Editing a minibinder against a bacterial NYN domain-containing protein

The target is a bacterial NYN domain-containing protein: MSTTPNTAFIDGQNLHMATAKAEKPWDIDFVKFRRYLREKYHIETAYFFLGYTINDLEGLYTKIQEAGFVLIFREHNSFMLSNKKGNVDTDIVFHIMKRLHKQELDGKVVLVSNDGDYRQLVDFLIEEKKFLKILHPSKKYASSLYKKLGSEFYDFLDRPDIKSRLIKQKRKTS

The starting minibinder is: MSAFERALEVSAGMSPQDQIDYLQEGIVEEGYENKLSKEEQEELIAKYRKAAVELGVDEDMADRVLRFLLRFALSKN

All structures and outcomes here are computed predictions, and none has been checked by experiment.

The first mutant pairs R64Y with K76L in the binder's fourth helix. R64 forms a salt bridge with target E128, and K76 with target D89 and D117. Looking at the pair, the predicted binding verdict is strongly unfavorable, so the starting design remains the baseline. The model cannot place the mutant reliably. Removing two positive charges that face acidic residues is the likely cause, though we cannot divide the blame.

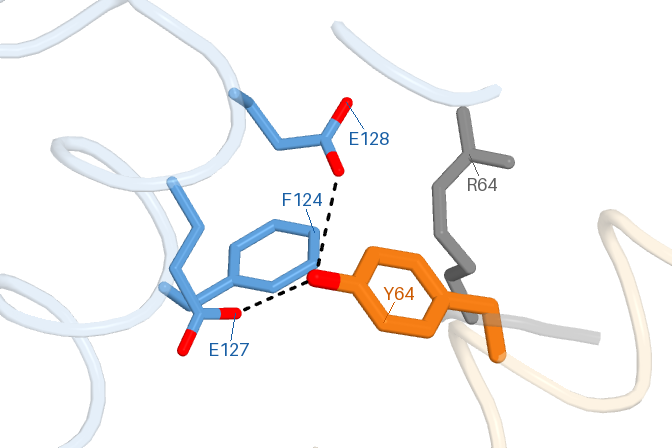
R64Y near target F124, E127 and E128, with the old side chain gray, the new one orange and target residues blue. In every panel, a dashed line is a polar contact in that particular model; only those that persist from model to model count as bonds in the text.

Q24K changes a glutamine in the binder's second helix that rests against target F94. Once it is in the sequence, predicted affinity is lower, and the edit is dropped. The lysine only grazes F94, and the binder shifts, losing contacts with target T90 and G86. A charge probably sits poorly beside this hydrophobic surface.

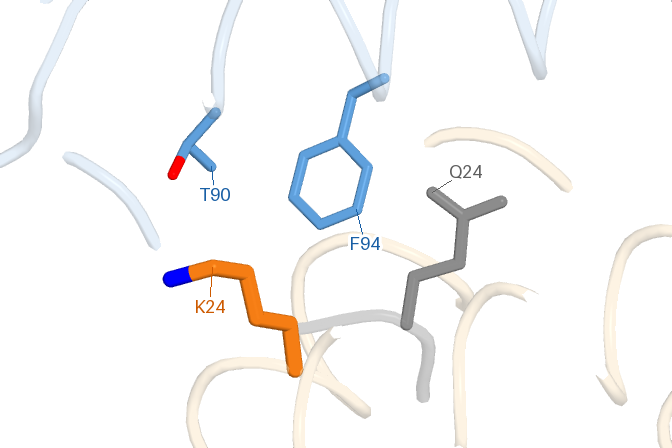
Q24K near target T90 and F94, with the old binder superposed on the new pose.

Y22D replaces a second-helix tyrosine that lies against target loop residues F79 and M80 and hydrogen-bonds to the F79 backbone. With this edit, the binder is expected to bind less tightly, so the baseline stands. Aspartate makes no lasting contact, and binder M14 also leaves F79. A short, charged side chain seems a poor cover for this greasy loop.

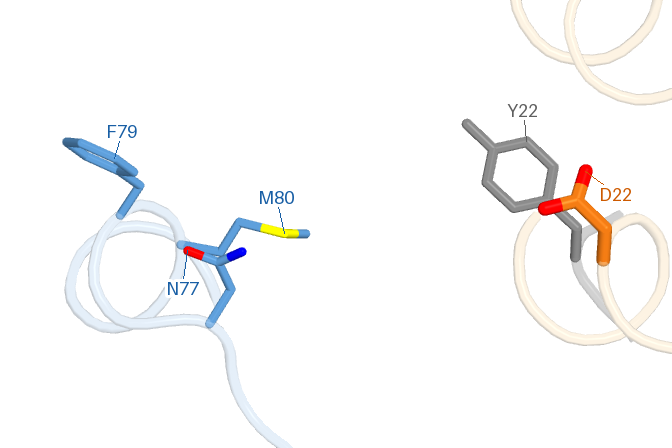
Y22D beside target N77, F79 and M80.

Y22F removes only the hydroxyl from that same tyrosine. Computed against the baseline, the outcome is about flat for binding, and tyrosine stays. Phenylalanine still touches target F79 but gives up the hydrogen bond and the M80 contact. Taken with the aspartate, this suggests that the ring matters and the hydroxyl is dispensable.

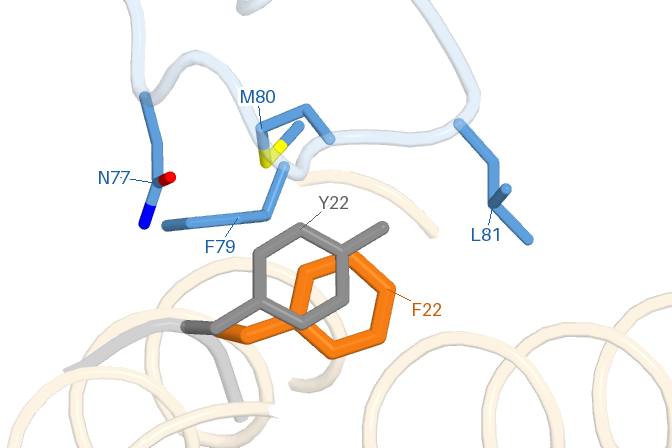
Y22F beside target N77, F79, M80 and L81.

D21P alters the neighboring binder residue, which touches target K98. Where this edit is made, modelled affinity climbs, and the mutant becomes the baseline. Proline also touches K98, but the binder settles differently: its E25 reaches target M80 and its Y32 hydrogen-bonds to target T90, while a few other contacts lapse. The local contact does not explain the gain; proline may act by reshaping or stiffening this part of the helix.

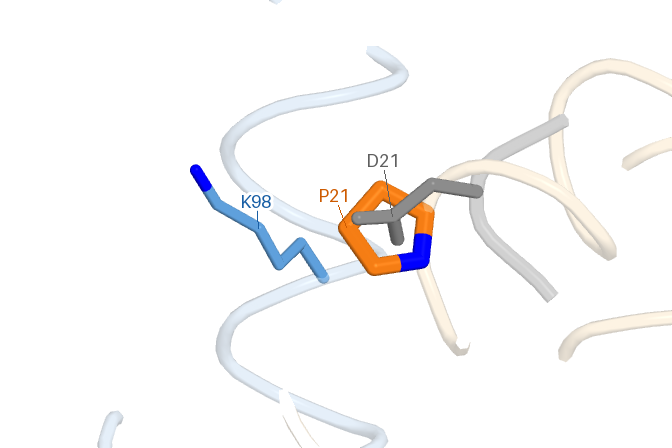
D21P next to target K98.

F68S changes a fourth-helix phenylalanine nestled among target V93, M97, Q120, L121 and F124. Looking at this edit, the predicted verdict is strongly unfavorable, and it is discarded. Serine reaches only F124, and binder S75 loses its hydrogen bond to Q120. The small polar group presumably leaves a largely hydrophobic pocket unfilled.

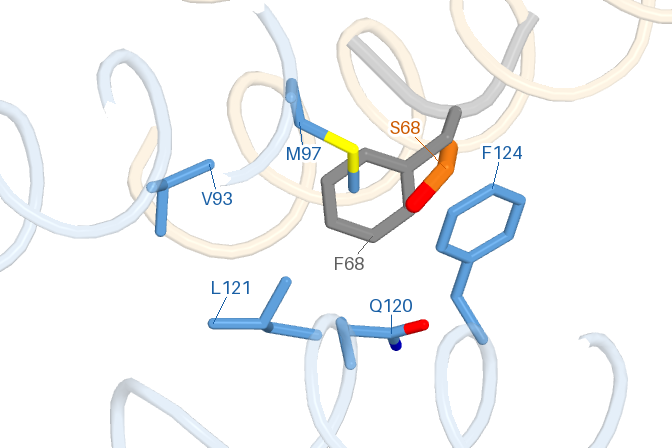
F68S among target V93, M97, Q120, L121 and F124.

The next mutant combines E25M and V65T. In the baseline, binder E25 hydrogen-bonds to target S78 and touches M80 and F94, while binder V65 lies against target M97 and H101. Once both are in the sequence, predicted affinity is higher, and both are carried forward. Methionine touches F79, M80 and F94, a nonpolar cluster that should suit it. Threonine keeps valine's partners, adds L100 and F124, and hydrogen-bonds to H101. Binder E29 and Y32 also gain contacts with target L81 and S82, respectively. Either edit could be responsible.

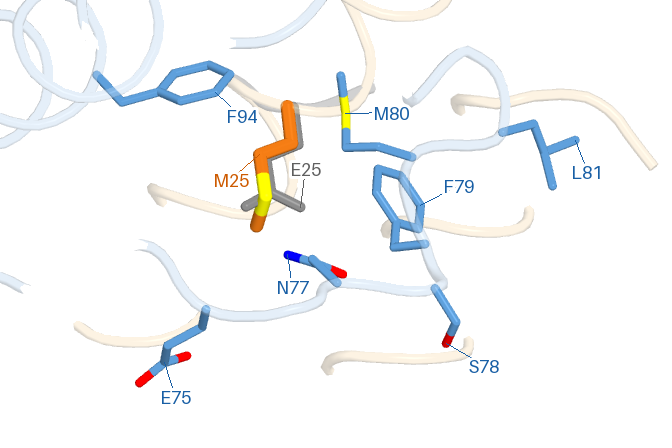
E25M with target E75, N77, S78, F79, M80, L81 and F94.

R64K swaps one positive side chain for another at the binder's salt bridge to target E128. With lysine here, the binder is expected to bind much less tightly, so arginine stays. Yet the salt bridge survives, and lysine even touches target F124. Distant contacts with target F79, L81 and S82 are lost, so arginine's broader head group may help hold the binder's orientation, but the local contacts do not account for so large a drop.

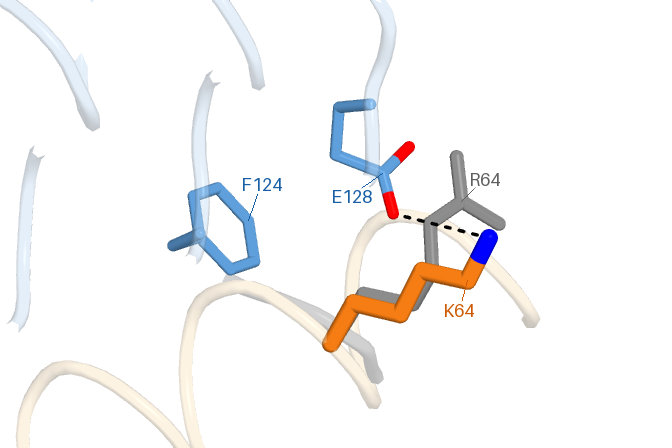
R64K beside target F124 and E128.

T65Y revisits the binder threonine that touches target M97, L100 and F124 and hydrogen-bonds to H101. Computed against the baseline, the outcome is positive for binding, and tyrosine is adopted. It keeps M97, L100 and F124 while letting go of H101. Elsewhere, binder D18 gains a salt bridge to target K102, and binder Q24 loses several contacts. A large ring probably covers this hydrophobic patch well enough to outweigh the lost hydrogen bond.

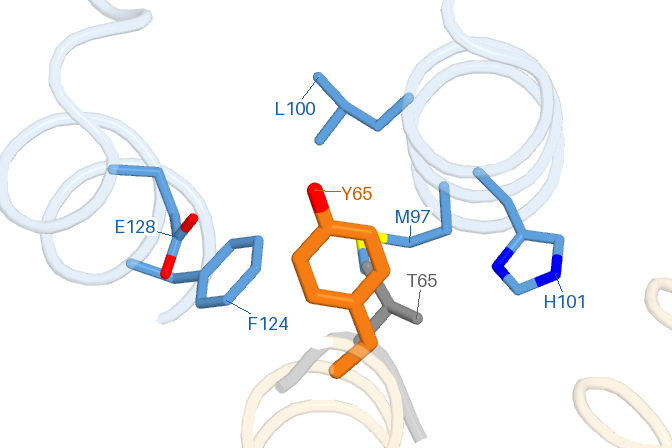
T65Y among target M97, L100, H101, F124 and E128.

M25E and E33K come together in the second helix. Binder M25 touches target F79, M80 and F94, and E33 hydrogen-bonds to target S82. Where both edits are made, modelled affinity slips, and neither is kept. The restored glutamate holds F94 and hydrogen-bonds to N77 but loses F79 and M80, while the lysine merely brushes N83. Both weaken the hold on the target loop, so either could contribute.

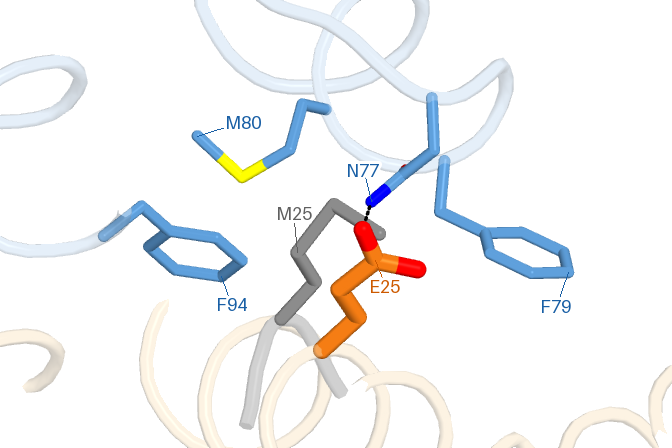
M25E near target N77, F79, M80 and F94.

M25E is then paired with Q17D, which changes a second-helix glutamine touching target K102. Looking at this pair, the predicted verdict is roughly neutral, and the baseline is unchanged. D17 hydrogen-bonds to target H101, while E25 again loses F79 and M80, this time bonding to S78. Either methionine is worth little or the aspartate compensates. The comparison casts some suspicion on E33K in the previous mutant, without isolating it.

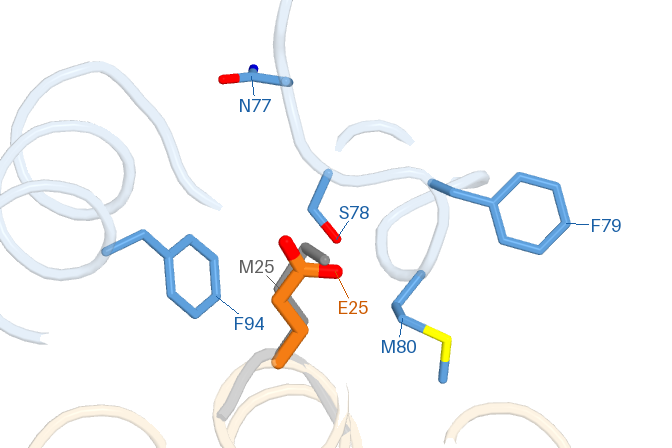
M25E near target N77, S78, F79, M80 and F94.

E33F changes only the binder glutamate that hydrogen-bonds to target S82. Once it is in the sequence, predicted affinity is far lower, and the edit is rejected. The ring finds no stable partner, and binder contacts with target L81, K98 and K102 are lost or rearranged. This polar edge apparently has no place for a bulky hydrophobe, though one lost hydrogen bond hardly explains the size of the effect.

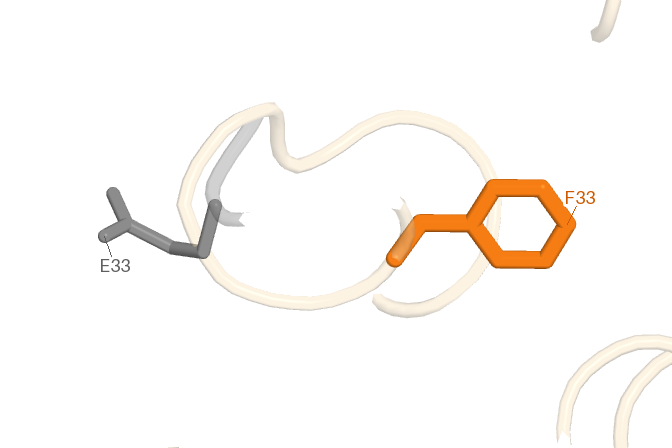
E33F with the old binder superposed on the new pose and no target residue near enough to be drawn.

Another mutant combines E29A and L69Y. Binder E29 lies along target M80, L81 and S82, hydrogen-bonding to the backbone of the last two, while L69 in the fourth helix touches target M97. With both edits, the binder is expected to bind much less tightly, and the baseline stands. Alanine scarcely reaches M80 and cannot make those side-chain hydrogen bonds. Tyrosine adds target F94, but binder Q24 loses M97. Loosening the loop and crowding the interface are both plausible causes.

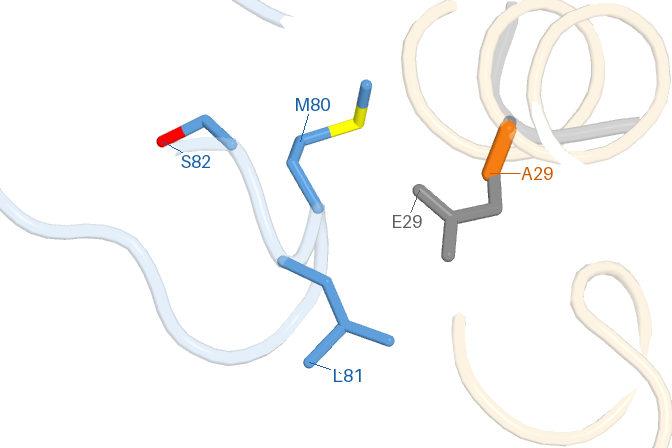
E29A beside target M80, L81 and S82.

L69F alone changes that binder leucine resting on target M97. Computed against the baseline, the outcome is negative for binding, so leucine remains. Like tyrosine, phenylalanine adds F94 while binder Q24 loses M97, and here binder Y32 also loses its packing against target T90. A ring seems to crowd this site, so the extra contact is no guarantee of a better fit.

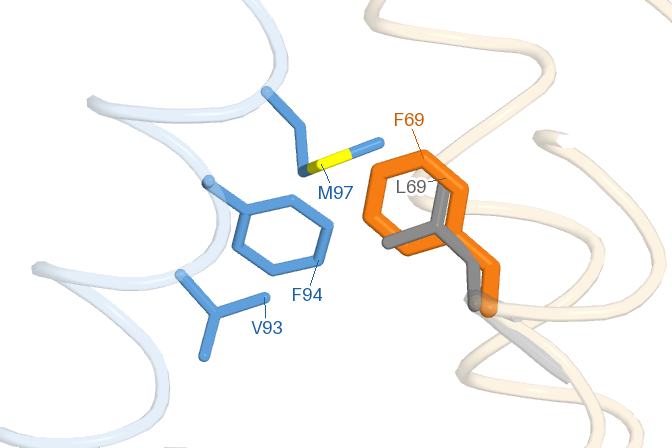
L69F beside target V93, F94 and M97.

Y32M replaces a second-helix tyrosine that touches target M80, S82, K85 and T90 and hydrogen-bonds to T90. Where this edit is made, modelled affinity is roughly preserved, and the baseline keeps tyrosine. Methionine touches only S82, and binder E29 and E33 lose their hydrogen bonds to that serine. These contacts appear expendable, which reinforces the doubt that the S82 bond alone explains the preference at position 33.

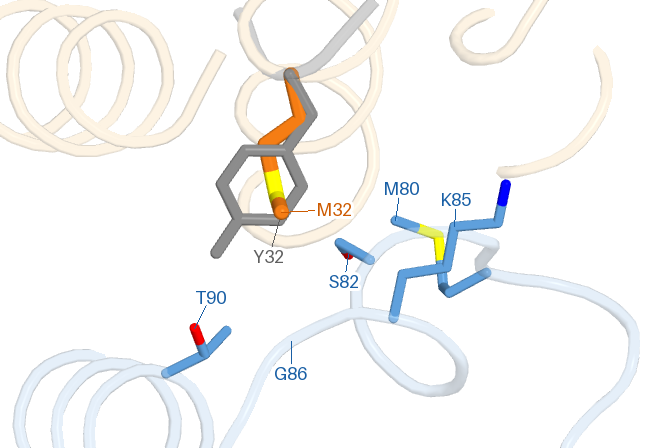
Y32M with target M80, S82, K85, G86 and T90.

The best design carries D21P, E25M and V65Y, the last reached through threonine. It is predicted to bind far better than the start, with a confidently modelled interface.

Its sequence is: MSAFERALEVSAGMSPQDQIPYLQMGIVEEGYENKLSKEEQEELIAKYRKAAVELGVDEDMADRYLRFLLRFALSKN

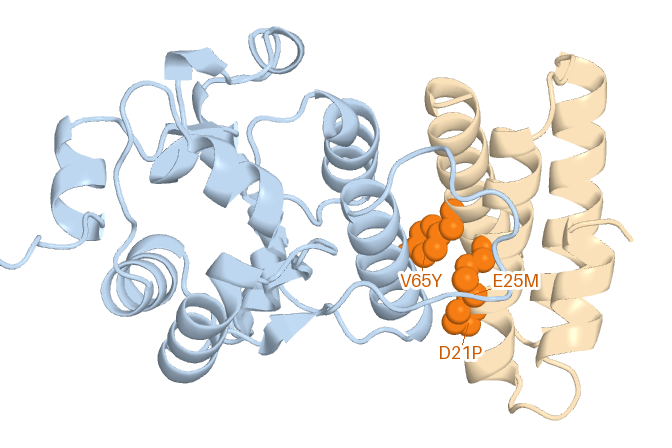
The final complex, with the target pale blue, the binder pale orange and side chains that differ from the start as orange spheres.

For this target, the predictions favor covering the hydrophobic helical face with the binder's fourth helix: F68 among target V93, M97, L121 and F124, tyrosine at 65 over M97, L100 and F124, and leucine rather than a ring at 69. On either side, they favor arginine specifically at binder position 64, facing target E128, and probably lysine at 76, facing D89 and D117, although that position was never changed alone.

On the binder's second helix, they favor proline at 21, an aromatic ring at 22 against target F79, and glutamate at 33. Glutamate at 29 and methionine at 25 fit the target's F79 to S82 loop, but the evidence for each comes only from paired edits, and position 32 tolerates methionine. They argue against shrinking F68, putting aspartate at 22 or lysine at 24, and adding a bulky hydrophobe at 33.